# Edits to a helical minibinder against a Flavobacteriaceae nitrous oxide reductase

The binder covered a surface formed largely by target loops, where exposed methionines and prolines lay among backbone groups available for hydrogen bonding, with charged side chains nearby. The target was a nitrous oxide reductase sequence from Flavobacteriaceae, possibly a single domain, and the binder had 65 residues in three helices. All structures and binding changes described here were computed, and none was measured in the laboratory.

Target sequence: MKNRIVIFIAVLFLSCTPKPEKIEYGLDTCHYCKMNIVEKVHASEAVTKKGRVYKYDAIECMISDSNEVSPEKVALYLVMDLELPGDFIDARQATYLISEAIPSPMNAFLSAFKNKTDALEAAREHKGEVFSWEEIRNKKLLE

Starting binder sequence: DEFIYRRYQEYKKIYRKLFILIKKGLASKEIKLLADFYREQANILKLILHKNPKSKIFRKFFGIQ

Modelled complex:
Amino acid sequence: MKNRIVIFIAVLFLSCTPKPEKIEYGLDTCHYCKMNIVEKVHASEAVTKKGRVYKYDAIECMISDSNEVSPEKVALYLVMDLELPGDFIDARQATYLISEAIPSPMNAFLSAFKNKTDALEAAREHKGEVFSWEEIRNKKLLE
Amino acid sequence: DEFIYRRYQEYKKIYRKLFILIKKGLASKEIKLLADFYREQANILKLILHKNPKSKIFRKFFGIQ
């Protein structure tokens, strides 16, 4: 009896892969700014190595919150592709655009793109500036 | 639709300014109460825009193409 309980508990711990959670738009709130999450194209998540999911209404909220927590504890940073929103994409591999023509929920005017080519085209069309993850994560977006 | 979106943008800008003061530890209790008020007003307007999926403003900025 006792050995079967221990084996069952050990099997449960083998499934500890960090993964995103589905956002319930209009119901979930941003962990950082506390506003309701309704803009799919600007939604973002941080997933810790222990599997806790933080949901954000804006990329600027996720980045600002990450500056207040240890980044070594985060397994996944996740954003949406502005061009084709769907499944989350890896924020560290995305290309970022700041353009006043594309409002974002906390007014950093920050959007993400899966493909750098799409970001560069949007920057030309809307008079914006393009950034890598390393560049954007070091900006003061909400001061 | 246009009126609601402009009002949403106005309340959101006010909330952002108040929120930054709160994060810097510079907000009085009165400022925190104002922040709560503008956050809730912006949320109400945002939810109205979200529930109107035929709006060109909603489709362009809220991610439904």
């Amino acid at each position: 009896m006792k050995n079967r309980i221990v084996i069952f508990i050990a099997v449960l711990f083998l499934s500890c892969t960090p993964k995103p959670e589905k956002i319930e738009y209009g119901l979930d709130t941003c962990h950082y700014c506390k506003m309701n999450i309704v803009e799919k194209v600007h939604a973002s998540e941080a997933v810790t190595k222990k599997g806790r999911v933080y949901k954000y209404d804006a990329i600027e909220c996720m980045i600002s919150d990450s500056n207040e927590v240890s980044p070594e504890k985060v397994a996944l940073y996740l954003v949406m592709d502005l061009e084709l929103p769907g499944d989350f994409i890896d924020a560290r591999q995305a290309t970022y655009l700041i353009s006043e023509a594309i409002p974002s929920p906390m007014n950093a005017f920050l959007s993400a793109f899966k493909n750098k080519t799409d970001a560069l085209e949007a920057a030309r069309e809307h008079k914006g500036e393009v950034f890598s993850w390393e560049e954007i994560r070091n900006k003061k977006l909400l001061e | 639709d246009e009126f609601i979106y402009r009002r949403y943008q106005e309340y959101k800008k006010i909330y952002r300014k108040l929120f930054i003061l709160i994060k810097k530890g510079l907000a009085s209790k009165e400022i925190k109460l104002l922040a709560d008020f503008y956050r809730e007003q912006a949320n109400i307007l945002k939810l109205i825009l979200h529930k109107n999926p035929k709006s060109k403003i909603f489709r362009k900025f809220f991610g439904i193409q």

In the starting model, binder helix 1 lay against target Tyr32, Cys33 and Ser104 to Asn107, helix 2 ran along target Lys34 to Val38, and helix 3 reached target Glu39 and Pro103. Each mutant was made from, and compared with, the best design so far, called the baseline. All edits were to the binder.

## Helix 3 and the neighbouring target surface

Phe61→Ile left the binder a stronger binder in the prediction. In helix 3, the phenylalanine had rested on target Ile102 and Pro103. The isoleucine instead lay against target Glu39 and Val41 and took over from binder Phe62 a main-chain hydrogen bond with target Lys40. Binder Lys60 gained hydrogen bonds to the backbone of target Leu82 and Glu83. The smaller, branched side chain probably let the helix settle more favourably, and this mutant became the baseline.

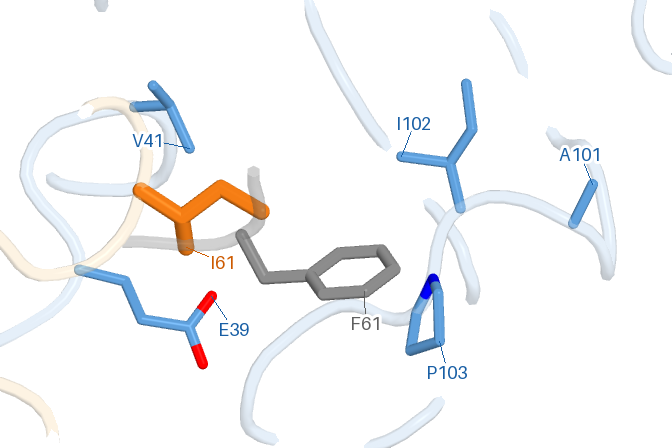
Phe61→Ile, with the old side chain in gray, the new one in orange, and target Glu39, Val41, Ile102 and Pro103 in blue. Each close-up shows one of several predicted models, with close polar atoms joined by dashes; the text counts only contacts that most of the models share.

## The Asn36 and Asn107 loops and their surroundings

Following Gln9→Leu and Asn43→Asp, the binder was predicted to bind much more weakly. Leu9 in helix 1 kept the glutamine's contact with target Pro103. Asp43 in helix 2 touched target Met35 and still bonded to the backbone of target Asn36, but lost the bond to its side chain; aspartate lacks asparagine's donor group. Binder Lys60 traded its backbone bonds for a salt bridge with target Glu83. These shifts did not readily explain so large a decline, and the mutant was discarded.

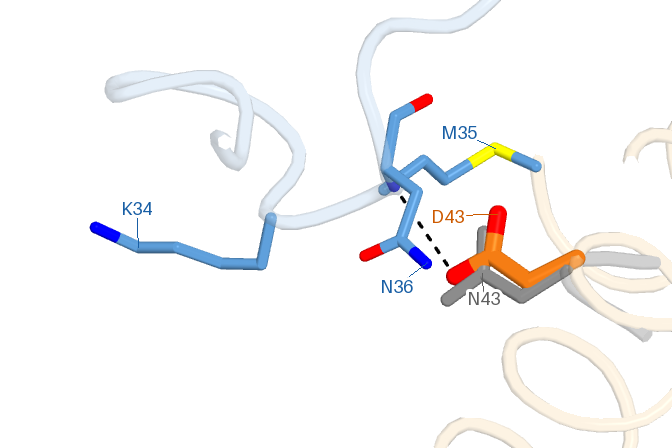
Asn43→Asp beside target Lys34, Met35 and Asn36.

Bearing Lys13→Ala, Ile20→Gln, Leu47→Asn and Lys60→Glu, the binder was expected to bind far less strongly. Ala13 lost a glancing contact with target Asn107, Gln20 exchanged packing on target Leu142 and Glu143 for a bond to the Leu142 backbone, and Asn47 only grazed target Gly26, where the leucine had rested. Glu60 lost hold of the target altogether, plausibly because a carboxylate cannot donate hydrogen bonds and would be repelled by target Glu83. No single edit could be blamed, and none was kept.

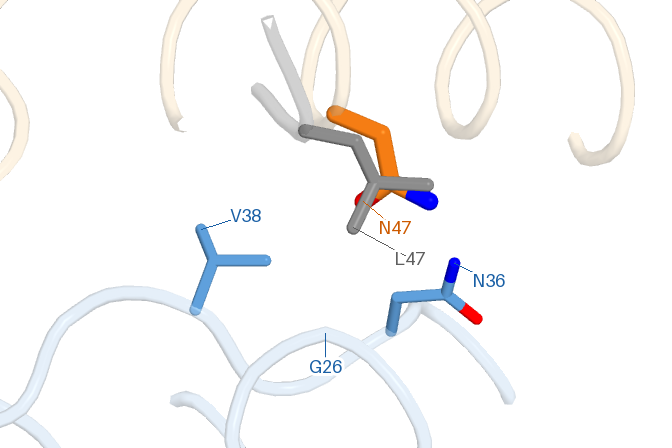
Leu47→Asn near target Gly26, Asn36 and Val38.

Lys13→Glu with Ile57→Leu gave a weaker predicted binder and was not adopted. Glu13 in helix 1 formed a hydrogen bond with target Asn107, while Leu57 in helix 3 came just within reach of target Ala101. Binder Arg16, however, lost its contact with Asn107 and its bonds to the backbone of target Met106 and Leu141. The new glutamate, about one helical turn away, may have drawn the arginine aside.

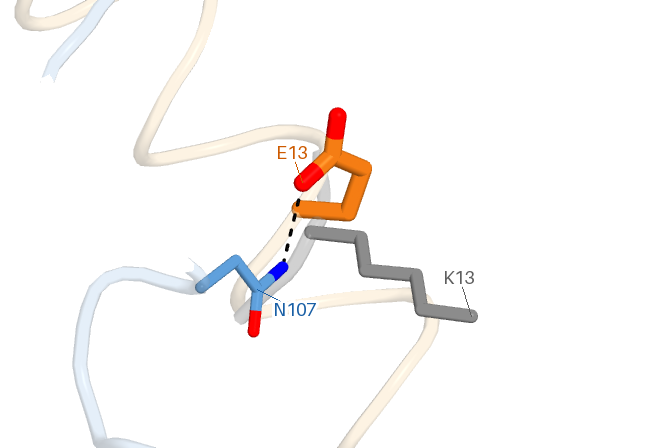
Lys13→Glu and target Asn107.

After Asn43→Asp and His50→Ser, modelled binding was about as strong as before. Asp43 again gave up the side-chain bond to target Asn36, and the small Ser50 in helix 2 lost most of the histidine's contact with target Tyr25 and Val38. New contacts from binder Ile57 and Phe58 to target Ile102 and Pro103 may have compensated. The baseline stayed in place.

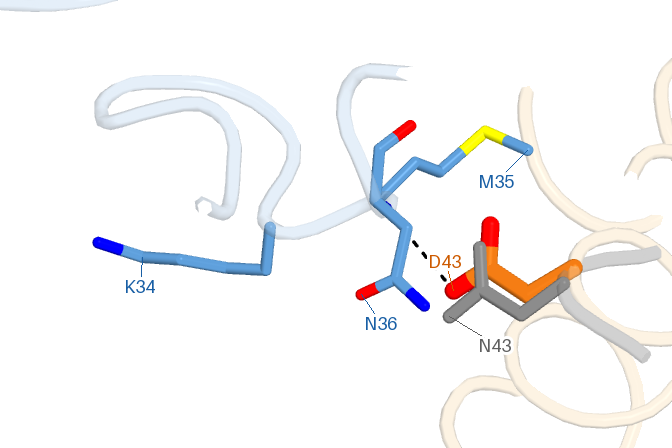
Asn43→Asp with target Lys34, Met35 and Asn36.

Carrying Lys13→Phe, Lys60→Met, Ile61→Leu and Gln65→Met, the binder had far weaker predicted binding. Phe13 merely brushed target Asn107, as the lysine had, and the terminal Met65 lost a faint contact with target Lys40. Met60, lacking an amino group, no longer held target Leu82 and Glu83, while Leu61 only skimmed target Glu39 and lost the Lys40 bond. Detachment of helix 3 was the likeliest cause, and the edits were dropped.

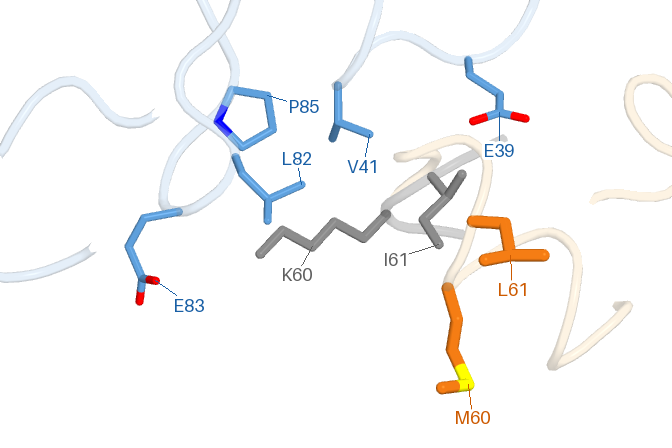
Ile61→Leu and Lys60→Met near target Glu39, Val41, Leu82 and Glu83.

Lys13→Glu alone left the binder weaker in the model and was set aside. The bond to target Asn107 reappeared, but binder Arg16 again lost its bonds to target Met106 and Leu141, and binder Lys60 lost its bond to target Leu82. In this background, the added hydrogen bond apparently did not repay those it displaced.

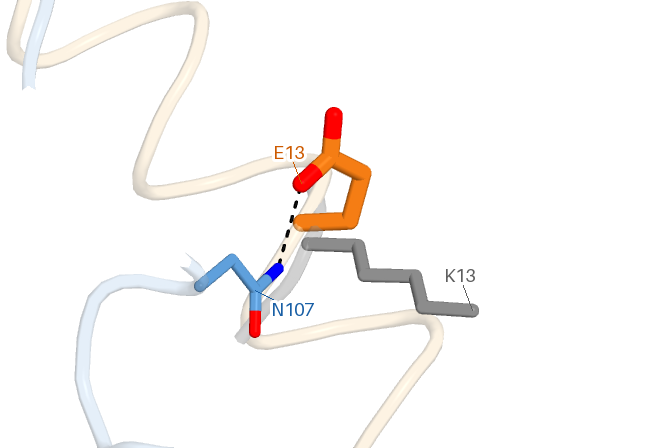
Lys13→Glu next to target Asn107.

Following Asn43→Asp alone, the binder was computed to bind more weakly, so the baseline held. The aspartate gained contact with target Met35 but lost the side-chain bond to target Asn36, with no changes elsewhere. That loss may have mattered here, and the comparison suggested that His50→Ser had offset it earlier.

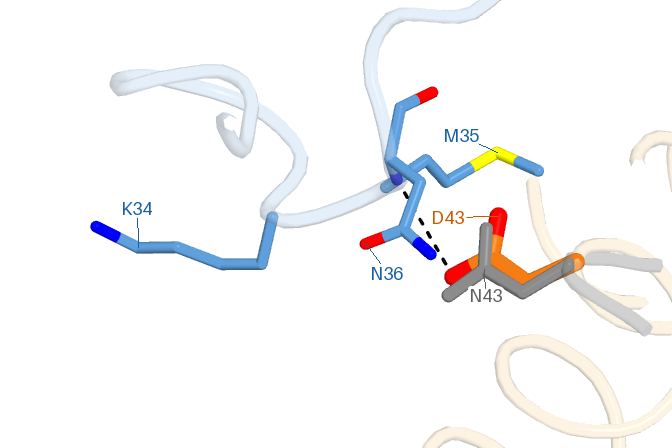
Asn43→Asp against target Met35 and Asn36.

Bearing both Lys13→Glu and Asn43→Asp, the binder bound with roughly unchanged predicted strength and was not taken forward. Glu13 bonded to target Asn107, Asp43 lost the Asn36 side-chain bond, and binder Arg16 again lost its bond to target Met106. Binder Leu47 gained contact with target Val38, but the contacts did not explain why two individually unfavourable edits were tolerated together.

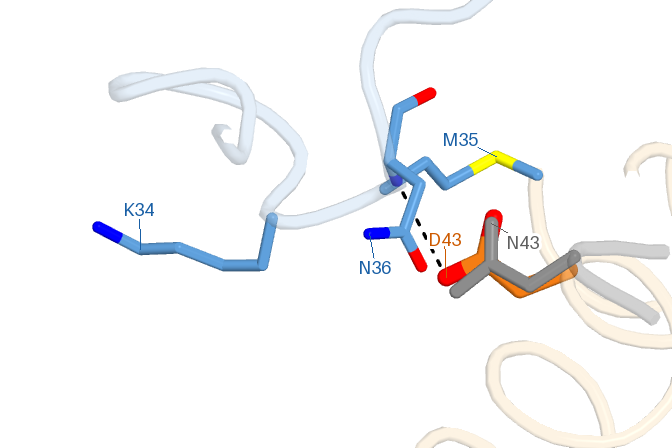
Asn43→Asp alongside target Lys34, Met35 and Asn36.

## The rim of the interface and the flanks of helices 1 and 2

Lys13→Glu, Ile57→Leu, Phe58→Gln and Ile64→Val together produced a stronger predicted binder, which became the baseline. Glu13 bonded to target Asn107, Leu57 grazed target Ala101, and binder Lys60 gained packing on target Leu82, while binder Arg16 again lost contacts. Because the first two edits had been unfavourable as a pair, the difference lay with Gln58 in helix 3, Val64 in the tail, or both. Neither position touched the target consistently before or after, so the effect was presumably indirect.

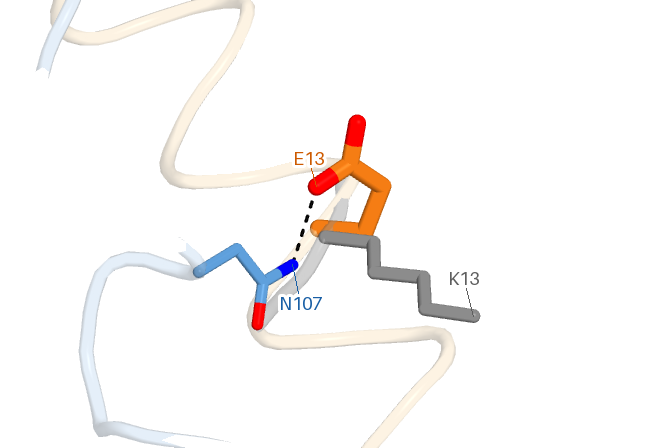
Lys13→Glu facing target Asn107.

With Leu34→Glu and Leu47→Tyr, the binder was expected to bind about as strongly as before, and neither edit was retained. Binder position 34 in helix 2 had no lasting target contact as either residue. Tyr47 lost the leucine's packing on target Gly26, and binder Tyr15 gained packing on target Cys33, with little net effect.

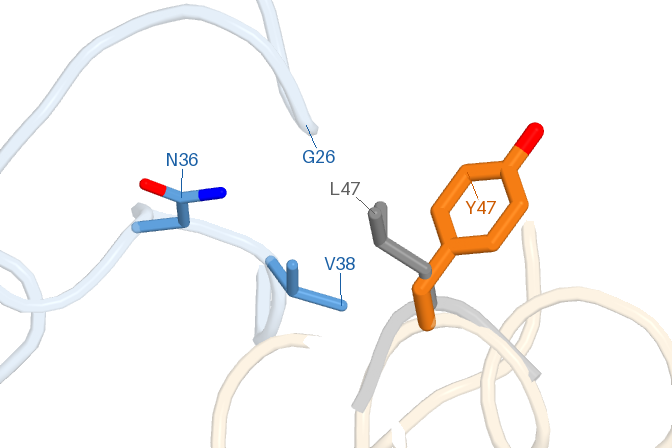
Leu47→Tyr near target Gly26, Asn36 and Val38.

Bearing Tyr5→Met, Ile20→Tyr, Leu47→Tyr and Phe62→Tyr, the binder bound far less strongly in the prediction. Met5 in helix 1 lost a faint contact with target Pro103, Tyr20 shifted from target Leu142 to Glu143, and Tyr47 again left target Gly26. Tyr62 stayed on target Glu39. The ring at position 20 or the hydroxyl at 62 may have fitted poorly, but the contacts did not settle this. The mutant was discarded.

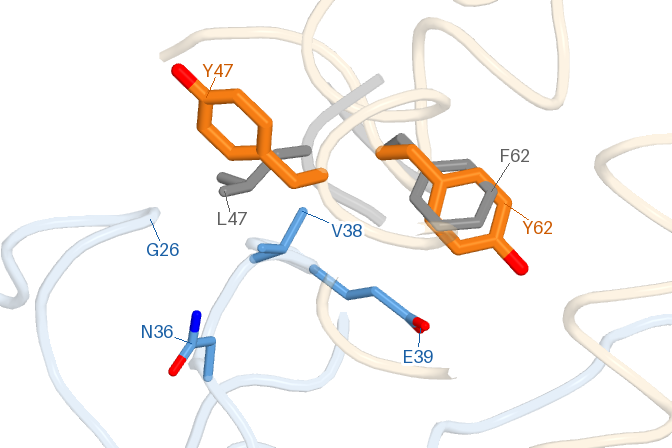
Phe62→Tyr and Leu47→Tyr with target Gly26, Val38 and Glu39.

Gln9→Leu with Leu34→Glu left an about equally good predicted binder, and the baseline stood. Leu9 lay on target Pro103 as the glutamine had, and Glu34 remained clear of the target. Either side chain could evidently cover the proline ring, so Leu9 alone was an unlikely explanation for its earlier mutant's decline.

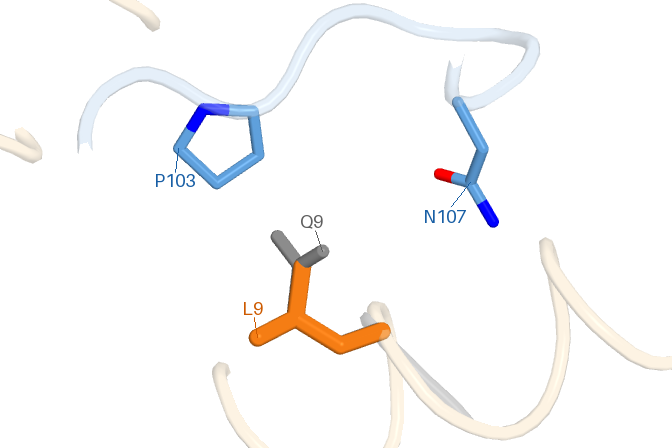
Gln9→Leu near target Pro103 and Asn107.

Following Tyr5→Val, Arg16→Val, Asn43→Arg and Lys46→His, computed binding was much weaker, and the edits were dropped. Val5 lost the light contact with target Pro103, whereas Val16 kept contact with target Met106 and added Asn107. Arg43 and His46 still touched target Asn36 and Val38, respectively, but both lost their bonds to the Asn36 backbone. Binder Tyr8 and Glu13 also lost their hydrogen bonds. Releasing Asn36 probably contributed, although no edit was isolated.

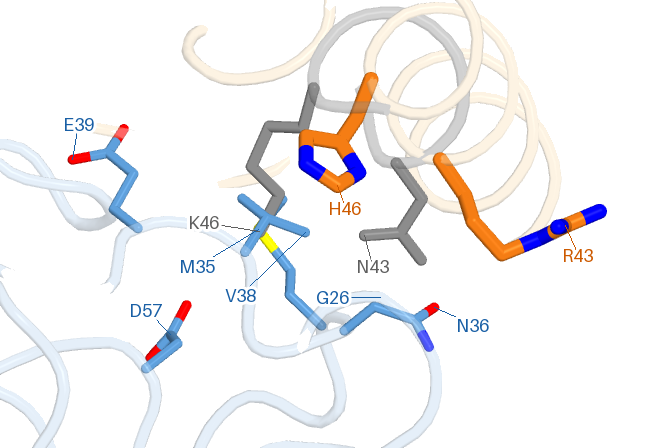
Lys46→His and Asn43→Arg around target Met35, Asn36, Val38 and Asp57.

Bearing Leu47→Tyr alone, the binder had essentially unchanged predicted affinity and did not replace the baseline. Contact with target Gly26 disappeared and nothing else changed. Glycine offers no side chain to pack against, which may be why this contact counted for little.

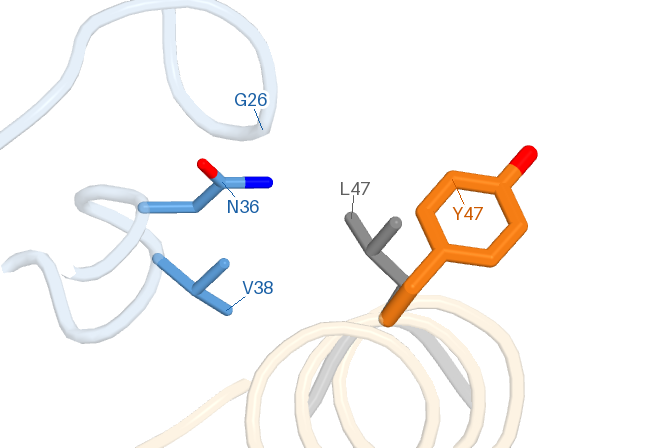
Leu47→Tyr beside target Gly26, Asn36 and Val38.

## The target-facing side of helix 2 and outlying positions

Asn43→Asp with His50→Ser, applied to the current baseline, left the binder a stronger predicted binder. Asp43 kept the bond to the backbone of target Asn36 and added packing on target Met35, while Ser50 largely withdrew from target Val38. Binder Ile61 gained main-chain bonds with target Lys40 and Val41, and binder Lys60 exchanged its Leu82 bond for a salt bridge with target Glu83. In this baseline Asn43 had already lacked the side-chain bond to Asn36, so the aspartate may have had less to lose than before. Both edits were carried forward.

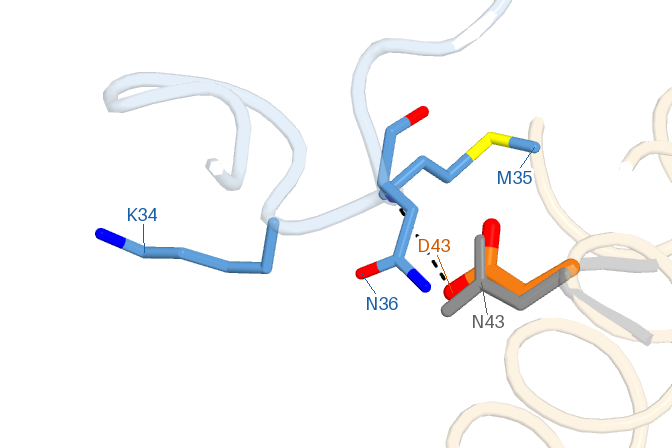
Asn43→Asp at target Lys34, Met35 and Asn36.

After Ile20→Leu and Lys46→Leu, the binder was modelled to bind more weakly. Leu20 made firmer contact with target Leu142, but binder Gln9 left target Pro103. Leu46 preserved packing on target Val38 yet had no amino group to bond with the Asn36 backbone. That loss was a plausible cause, and the mutant was not kept.

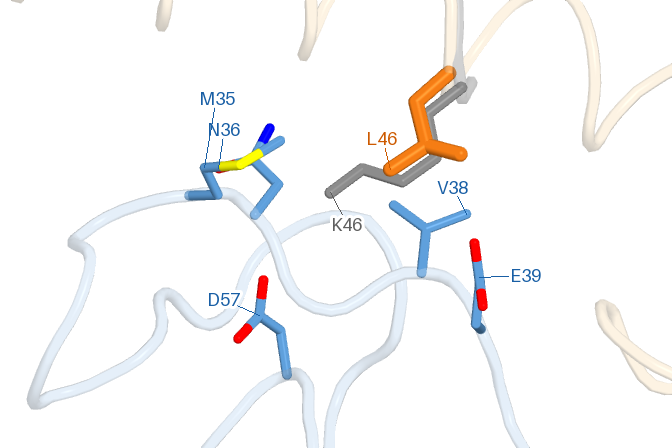
Lys46→Leu among target Asn36, Val38 and Asp57.

Carrying Arg7→Lys and Ser55→Asn, the binder had about the same predicted binding strength, and the baseline remained. Neither position, in helix 1 and the loop before helix 3, engaged the target before or after these conservative edits.

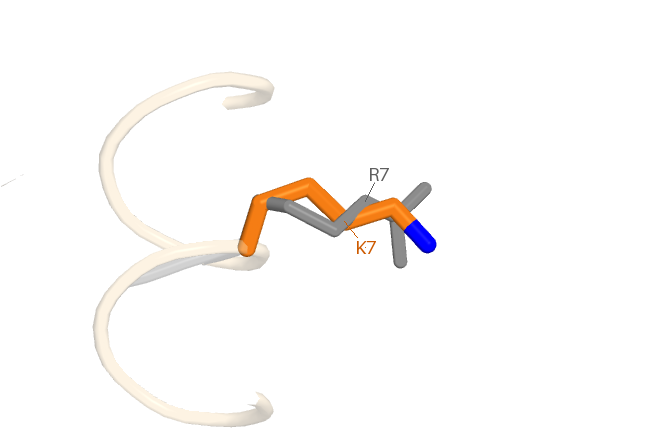
Arg7→Lys, with no target residue near enough to be drawn.

## The resulting design and the target's preferences

The best design combined Lys13→Glu, Asn43→Asp, His50→Ser, Ile57→Leu, Phe58→Gln, Phe61→Ile and Ile64→Val. It was predicted to bind far better than the starting design, with a confidently modelled interface.

Final binder sequence: DEFIYRRYQEYKEIYRKLFILIKKGLASKEIKLLADFYREQADILKLILSKNPKSKLQRKIFGVQ

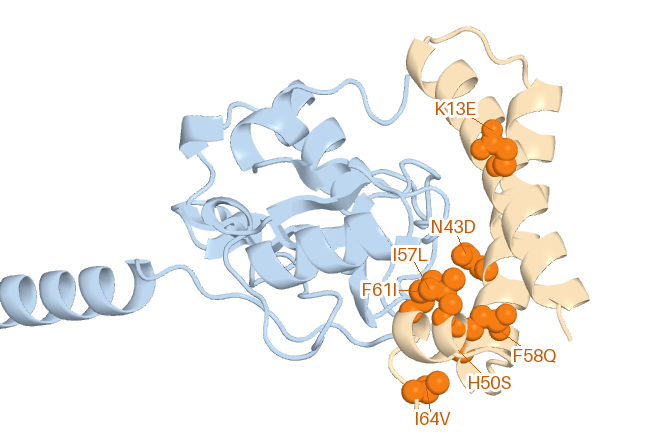
The final complex, with the target in pale blue, the binder in pale orange, and side chains that differ from the start as orange spheres.

The best predicted interface placed the binder's aromatic Tyr15 and Phe19 over target Tyr32, Cys33, Met35 and Met106. Binder Lys12 bonded to target Ser104 and Asn107, Lys23 paired with target Glu68, and Arg39 lay on target Lys34 and Met35. These positions were never edited, so their importance was inferred from contacts alone.

Among the edited binder positions, the predictions favoured a branched isoleucine at 61 against target Glu39 and Val41, a lysine at 60 near target Glu83, and a lysine at 46 bonding to target Asn36. A short polar residue suited position 43, but Asp43 and Glu13 were favoured only in combination with other edits. Positions 7, 9, 34, 47 and 55 tolerated some change. The predictions argued against removing the amino groups at 46 or 60, or placing arginine at 43 or leucine at 61, although each of these was tested only alongside other edits.